Biochemist: The target is a protein phosphatase from Paramecium, possibly just one domain of it.

Target sequence: MFFLFFINIAVQCLQFQSFVHIIPHPDKVAKGGEDAYYANENLLAVADGVGGWNNHGVDPSKYSKTLCENIKEYSHLDNPKQIMQIASELTNHILGSSTLVILKLIDNILNVANIGDCGYTIIRNQEIFHQSEEQQHSFNFPFQLGQQGDSAQLAQEFQHILQINDIIIVGSDGLYDNLDENQILNIINQYGVSQKSAQLLAKTSFQYSLDKKYNSPFAKRAQRSKIKFIGGKSDDITVIVARVINHNEL

Starting minibinder, 65 residues: MVEFDEDDSGRDQLRKPVRYAQEKMLEKYGIDESGFDVDKLDLENEDDVFKAQRFFLYLHRILLQ

Computed backbone of the complex, before any changes:
């Protein structure tokens, strides 16, 4: 009677091994910049506080950092857009605004919610598998959470089936405005996934951000929008580098 | 920096959202309470751009709700 064969579909339970490096904008070093992040074994998040608030007596780093604290508290939820909606509501009493990208790994499926111009890159077998695109109202005007901001319901949603040894890069626009996906790929292919490669991505972005002659990804996008801009884009820089591994079992 | 002039069509990308929101507010409610003269925005002034963006987001949220 009780010889039931449960045919369990063996679902690969994957997790992140991640490394993070932050370089604040030179004018914001004392407060550690206006980016924020949260990372654990199955969730990666980057928030980029909107700097324009500074000229109006509002410190956007308080908004972005509180947003990520609320993401941490609700990181157990499966749906990154739901996490984003809850975190946004709980943070709405704080003045400011921020972009946000959340990557939630459930089994072997990466679930993404994105509002704004933070981004992520998936590298597989030493090649670019996926590069995210910005969500903007117009050039350099990203969708954003916060006071009089966009609804979290407008966040883009994506899913990717991951494999062991996939590499995930998550960053603020300080990374993606200054390095293209091939420059990111070359650093990762040469140095692998470690604290060092997170540092190199951030430091290379920073060096280019100060180069007034560099035809940056930001400058190229400006040119396509018929805006004259040459050089790197000075910004807070946040980089998460993660390798996809098997869930550890004892 | 490359020298900019006010004829750059790319800079209309900063005016167009504000003008669109003003037109939709007038169309839907018959009023224009923006307080912004879109043609007087200084696109080299970061504070003007920031305020116009805040106003666009406010109206965009109302028009979508």
């Amino acid at each position: 009677m009780f010889f039931l064969f449960f045919i369990n579909i063996a679902v690969q339970c994957l997790q992140f091994q991640s490394f993070v490096h932050i370089i604040p904008h030179p004018d914001k070093v004392a407060k550690g910049g206006e980016d924020a992040y949260y990372a654990n074994e199955n969730l990666l998040a980057v928030a980029d506080g909107v700097g324009g608030w500074n000229n109006h007596g509002v410190d956007p780093s308080k908004y972005s950092k509180t947003l990520c604290e609320n993401i941490k508290e609700y990181s157990h939820l499966d749906n990154p857009k739901q996490i984003m909606q809850i975190a946004s509501e709980l943070t709405n009493h704080i003045l400011g605004s921020s972009t946000l990208v959340i990557l939630k790994l459930i089994d072997n499926i990466l679930n993404v919610a994105n509002i704004g111009d933070c981004g992520y890159t998936i590298i597989r077998n030493q090649e670019i598998f996926h590069q995210s695109e910005e969500q903007q109202h117009s050039f350099n005007f990203p969708f954003q959470l916060g006071q009089q901001g966009d609804s979290a319901q407008l966040a883009q949603e994506f899913q990717h089936i991951l494999q062991i040894n996939d590499i995930i890069i998550v960053g603020s626009d300080g990374l993606y405005d200054n390095l293209d996906e091939n420059q990111i790929l070359n650093i990762i292919n040469q140095y692998g996934v470690s604290q060092k490669s997170a540092q190199l991505l951030a430091k290379t972005s920073f060096q280019y951000s100060l180069d007034k002659k560099y035809n940056s990804p930001f400058a190229k996008r400006a040119q396509r929008s018929k805006i004259k801009f040459i050089g790197g884009k000075s910004d807070d820089i946040t980089v998460i580098v993660a390798r996809v591994i098997n869930h550890n079992e004892l | 920096m490359v020298e900019f002039d006010e004829d750059d069509s790319g800079r209309d990308q900063l005016r167009k959202p504000v003008r669109y929101a003003q037109e939709k507010m007038l169309e839907k409610y018959g009023i224009d309470e923006s307080g912004f003269d879109v043609d007087k925005l200084d696109l080299e002034n970061e504070d003007d751009v920031f305020k116009a963006q805040r106003f666009f987001l406010y109206l965009h949220r109302i028009l979508l709700q």

Where does the binder sit?

Structural biologist: Against target loops that include H137, F141 and Q144, and a helical patch around G52, W53 and H56. All structures and binding changes here are predicted, not measured.

Biochemist: The start is our working design. What about H60V+R61S?

Structural biologist: In the binder's second helix, H60 grazes target H137 and D150, and R61 hydrogen-bonds to the target's G149 backbone. The mutant ranks lower. It cannot be placed reliably, but serine is probably too short to keep that bond.

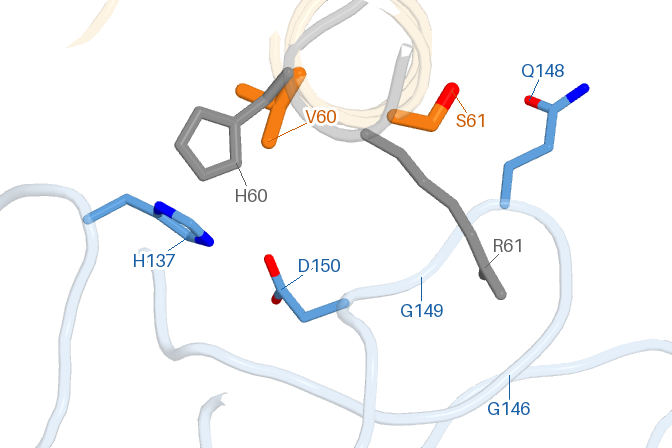
H60V+R61S laid onto the earlier pose near target H137, G149 and D150, with old side chains gray, new ones orange and target residues blue. Here and below, any dashes link polar atoms that lie close in one sampled model; the text counts only contacts that most of the models share.

Biochemist: And F56Y, in the same helix?

Structural biologist: F56 rests against target H137 and F141. The mutant ranks far higher and becomes the working design. Tyrosine keeps both contacts, and binder L64 now meets target L154. The helix may sit better, though the contacts hardly explain so large a gain.

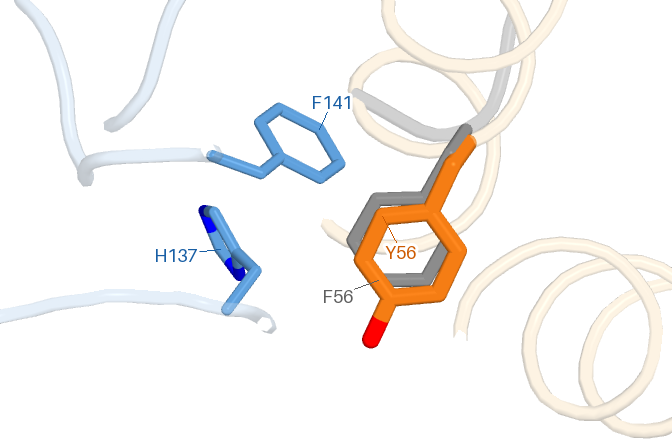
F56Y beside target H137 and F141.

Biochemist: What does Q13N do?

Structural biologist: Q13, in the first helix, hydrogen-bonds to the target's S225 backbone in this model. The mutant is predicted to bind more weakly. The shorter asparagine lies against target S138 instead, and contacts with target K226, G149 and L154 disappear, suggesting a wider shift.

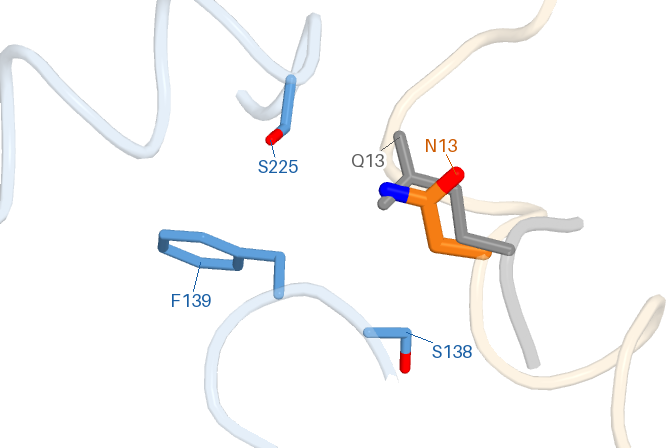
Q13N with target S138, F139 and S225.

Biochemist: How about F50W+L57K?

Structural biologist: Both are in the second helix: F50 touches target G52, W53 and H56, and L57 touches target H137, F141 and Q144. The pair underperforms badly in silico, with no dependable pose. Extra bulk, a partly buried charge or both could be responsible.

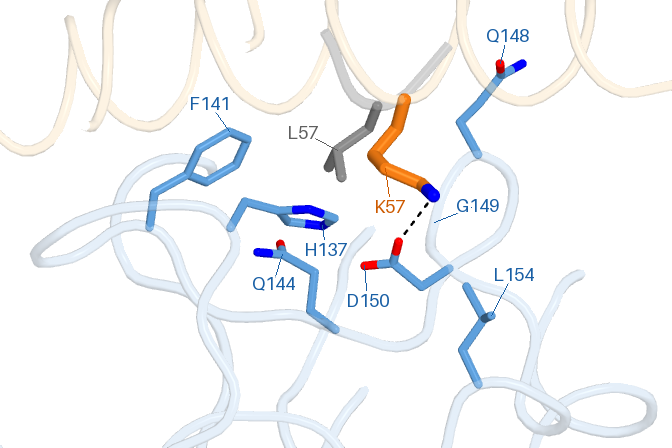
L57K, one of the pair, near target H137, F141 and Q144.

Biochemist: And L14F+Y56S?

Structural biologist: L14, from the first helix, leans on target F141, while Y56 covers target H137 and F141. This ranks far lower. Its placement is uncertain; losing the ring at 56 may leave a gap, or phenylalanine may crowd position 14.

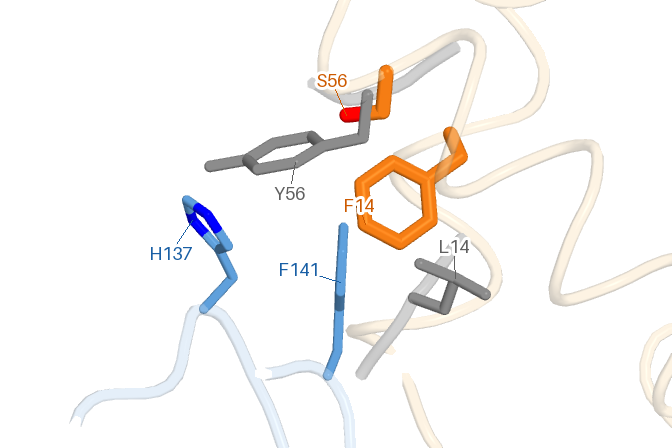
L14F+Y56S around target H137 and F141.

Biochemist: What happens with P17L+R54M?

Structural biologist: P17, in the first helix, has no consistent contact. R54, in the second, lies against target W53 and hydrogen-bonds to target Q144. Predicted binding is much tighter, so both changes join the working design. L17 reaches target H137 and F141, while M54 keeps the tryptophan contact without the hydrogen bond. Replacing proline may steady the helix and add nonpolar packing, but neither change is tested alone.

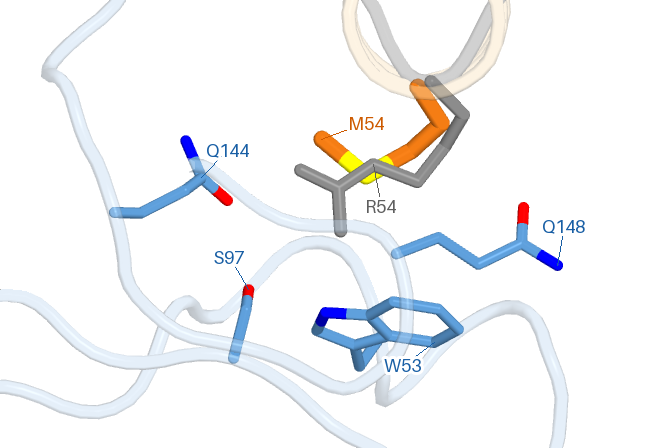
R54M with target W53, S97, Q144 and Q148.

Biochemist: What about L57K by itself?

Structural biologist: L57 still sits against target H137, F141 and Q144. The mutant ranks far lower. Yet lysine hydrogen-bonds to target H137, forms a salt bridge with D150 and touches F141, Q148 and G149. Those bonds probably fail to repay the cost of taking its charge out of water.

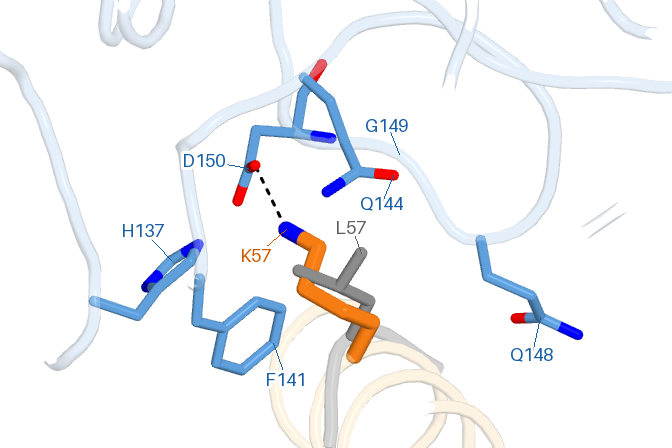
L57K among target H137, F141, Q148, G149 and D150.

Biochemist: And R11E+L57I?

Structural biologist: R11, in the first helix, now rests on target I227, and L57 has its usual partners. This one underperforms in silico. E11 makes no lasting contact, I57 trades target H137 for G149 and D150, and binder M54 leaves target W53. Either the charge reversal or isoleucine's branching near the backbone could contribute.

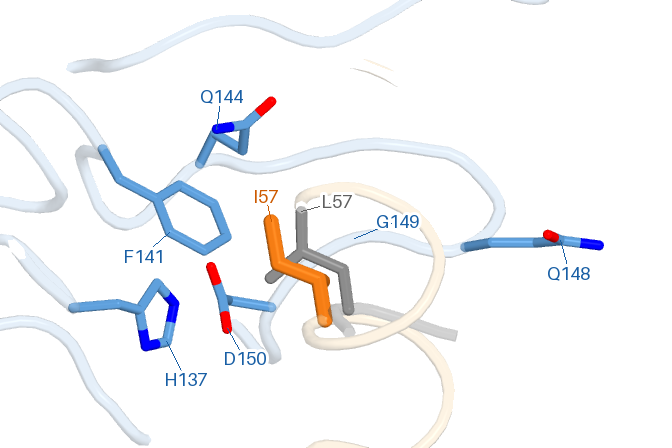
L57I near target H137, F141, Q144, G149 and D150.

Biochemist: How does R11N+F50I fare?

Structural biologist: R11 touches target I227, and F50 spans target G52, W53 and H56. The mutant is predicted to bind much more weakly. N11 only brushes its partner, while I50 contacts target G52 and N55, and nearby contacts rearrange. Lost aromatic packing is a plausible cause, though R11N may share the blame.

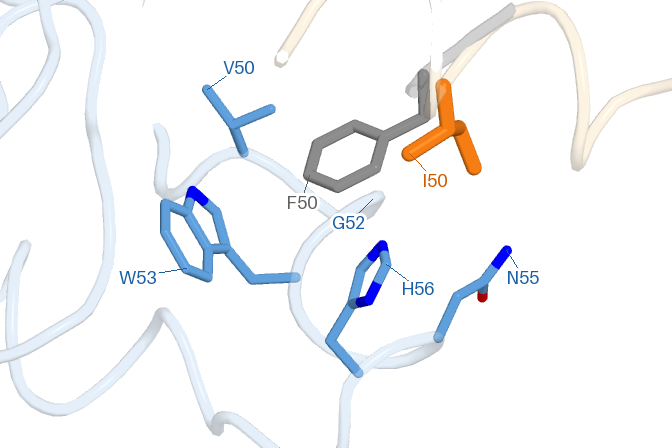
F50I with target G52, W53, N55 and H56.

Biochemist: What about Y58R?

Structural biologist: Y58, in the second helix, scarcely reaches target Q148. The mutant ranks higher and becomes the working design. Arginine settles against that glutamine, perhaps because a long, flexible, polar side chain suits this loop.

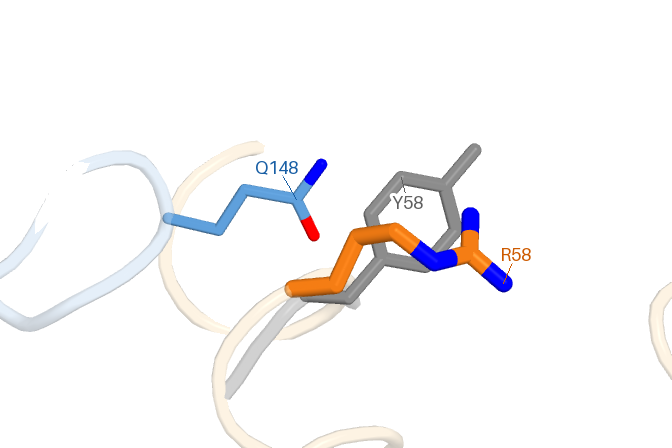
Y58R beside target Q148.

Biochemist: And Y56F, restoring the starting residue?

Structural biologist: Y56 lies against target H137 and F141. The ranking is essentially unchanged, so the working design keeps tyrosine. Phenylalanine makes the same contacts, suggesting that the ring suffices in this background, despite the earlier gain from F56Y.

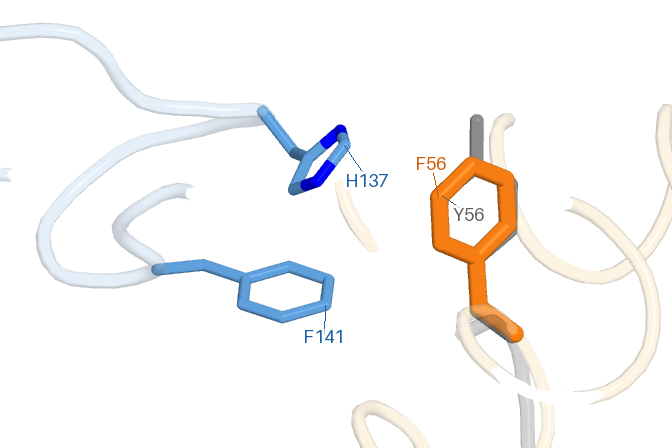
Y56F against target H137 and F141.

Biochemist: What comes of S9Q+L57V?

Structural biologist: S9, in a binder loop, skims target S225 and K226; L57 meets target H137, F141 and Q144. Weaker binding is predicted. Q9 just grazes target K226, and V57 touches target F141, G149 and D150. Binder H60 picks up target H137, but binder G10 and Q13 lose their hydrogen bonds and F4 its packing. Valine may be too short, although its effect is not isolated.

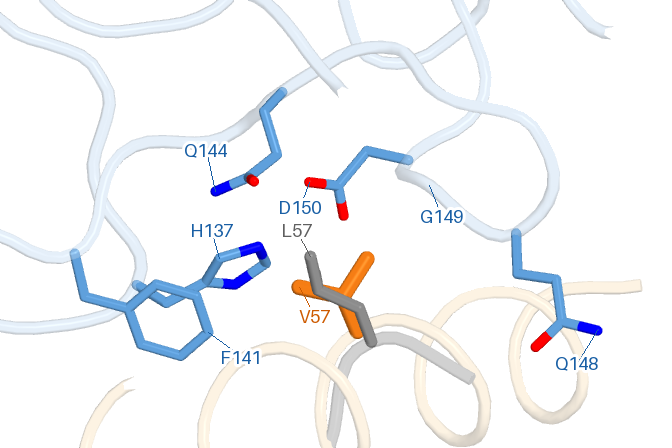
L57V near target H137, F141, Q144, G149 and D150.

Biochemist: And R11M?

Structural biologist: R11 lies along target I227. The mutant ranks about level with the working design and is not carried forward. Methionine keeps the contact, so a long side chain probably matters more here than a positive charge.

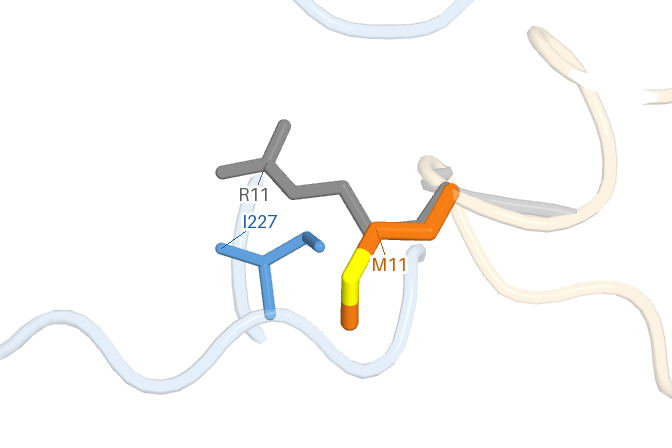
R11M beside target I227.

Biochemist: How about K51T+Q53L?

Structural biologist: In the second helix, K51 contacts target H56 and Q53 contacts target F141. Together the changes rank far lower. No trustworthy pose emerges, so contacts cannot explain it. Threonine's weaker preference for helices and the loss of glutamine's amide are both candidates.

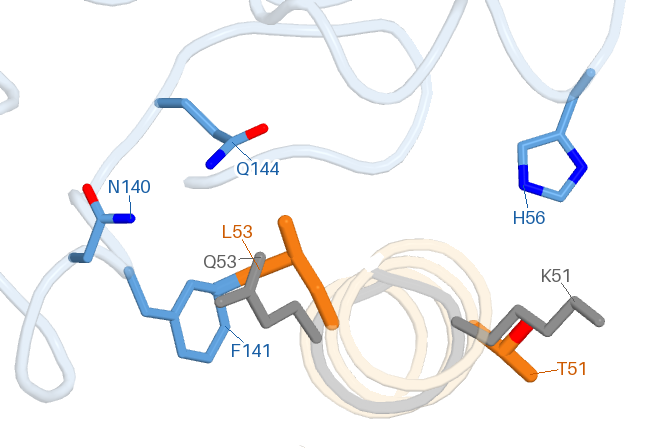
K51T+Q53L with target H56, N140, F141 and Q144.

Biochemist: What does Q13R do?

Structural biologist: Q13 now rests on target S138 and hydrogen-bonds to the target's F139 backbone. Arginine underperforms in silico. It loses that bond and hardly reaches S138, which binder F4 also leaves. Taken with Q13N, this suggests the site prefers an amide at glutamine's length.

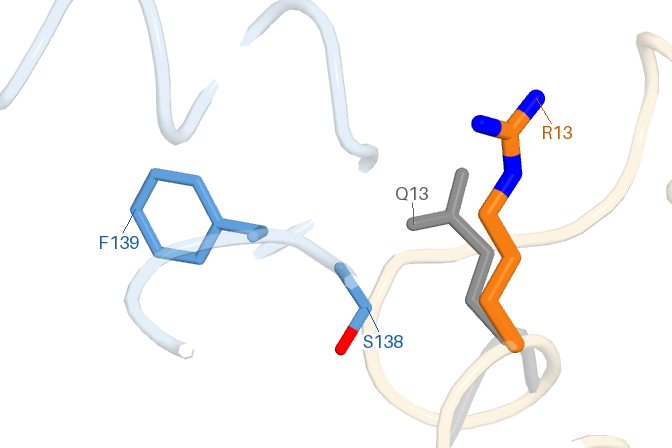
Q13R near target S138 and F139.

Biochemist: And L57F?

Structural biologist: L57 nestles among target H137, F141 and Q144. The mutant is predicted to bind far more weakly. The ring keeps those partners and adds target G149 and D150, but binder R61 loses its backbone bond and L64 leaves target L154. The bulk may push that end of the helix away.

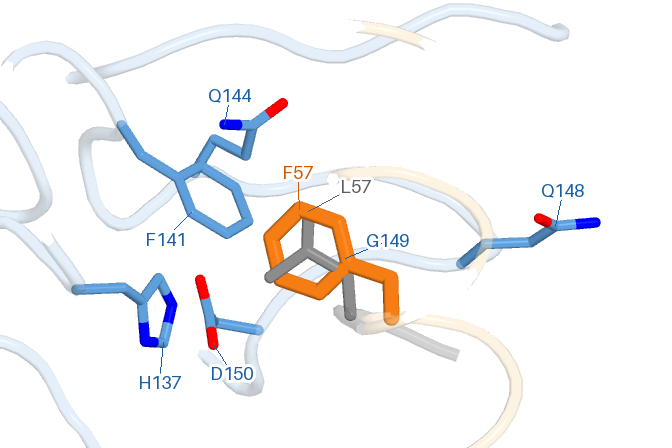
L57F among target H137, F141, Q144, G149 and D150.

Biochemist: Which design ranks highest overall?

Structural biologist: The one carrying P17L+R54M+F56Y+Y58R. It ranks far above the start, and its interface is predicted with confidence.

Its sequence: MVEFDEDDSGRDQLRKLVRYAQEKMLEKYGIDESGFDVDKLDLENEDDVFKAQMFYLRLHRILLQ

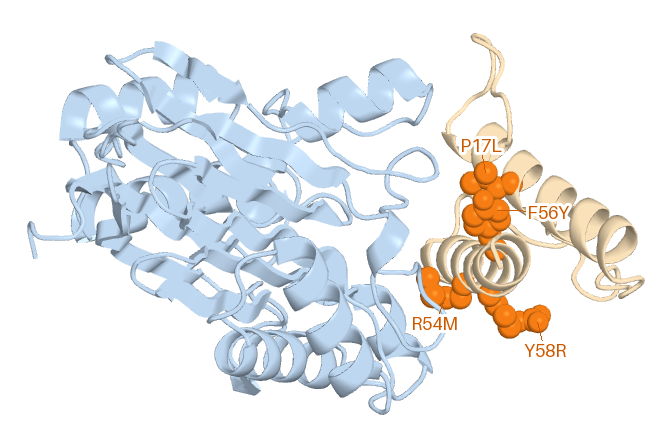
The final complex, with the target pale blue, the binder pale orange and side chains that differ from the start as orange spheres.

Biochemist: So what does this target want from a binder?

Structural biologist: The predictions favor mostly nonpolar packing around target H137 and F141, supplied by binder L14, L17, Y56 and L57, with Q53 alongside. Position 56 takes either tyrosine or phenylalanine in the later background, while every mutant replacing leucine at 57 ranks lower.

At the target's W53 and H56 patch, the favored binder presents aromatic F50 and the long side chains of K51 and M54, although these positions, like 17, are only changed in pairs. Around the edge, the predictions favor a long side chain at binder 11, glutamine at 13 for a bond to the target backbone, and arginine at 58 against target Q148, with R61 reaching the target's G149 backbone.

They disfavor lysine or an aromatic ring at binder 57, asparagine or arginine at 13 and, less certainly, losing the rings at 50 and 56. Extra contacts, even a salt bridge, need not improve predicted binding when the side chain fits its surroundings poorly.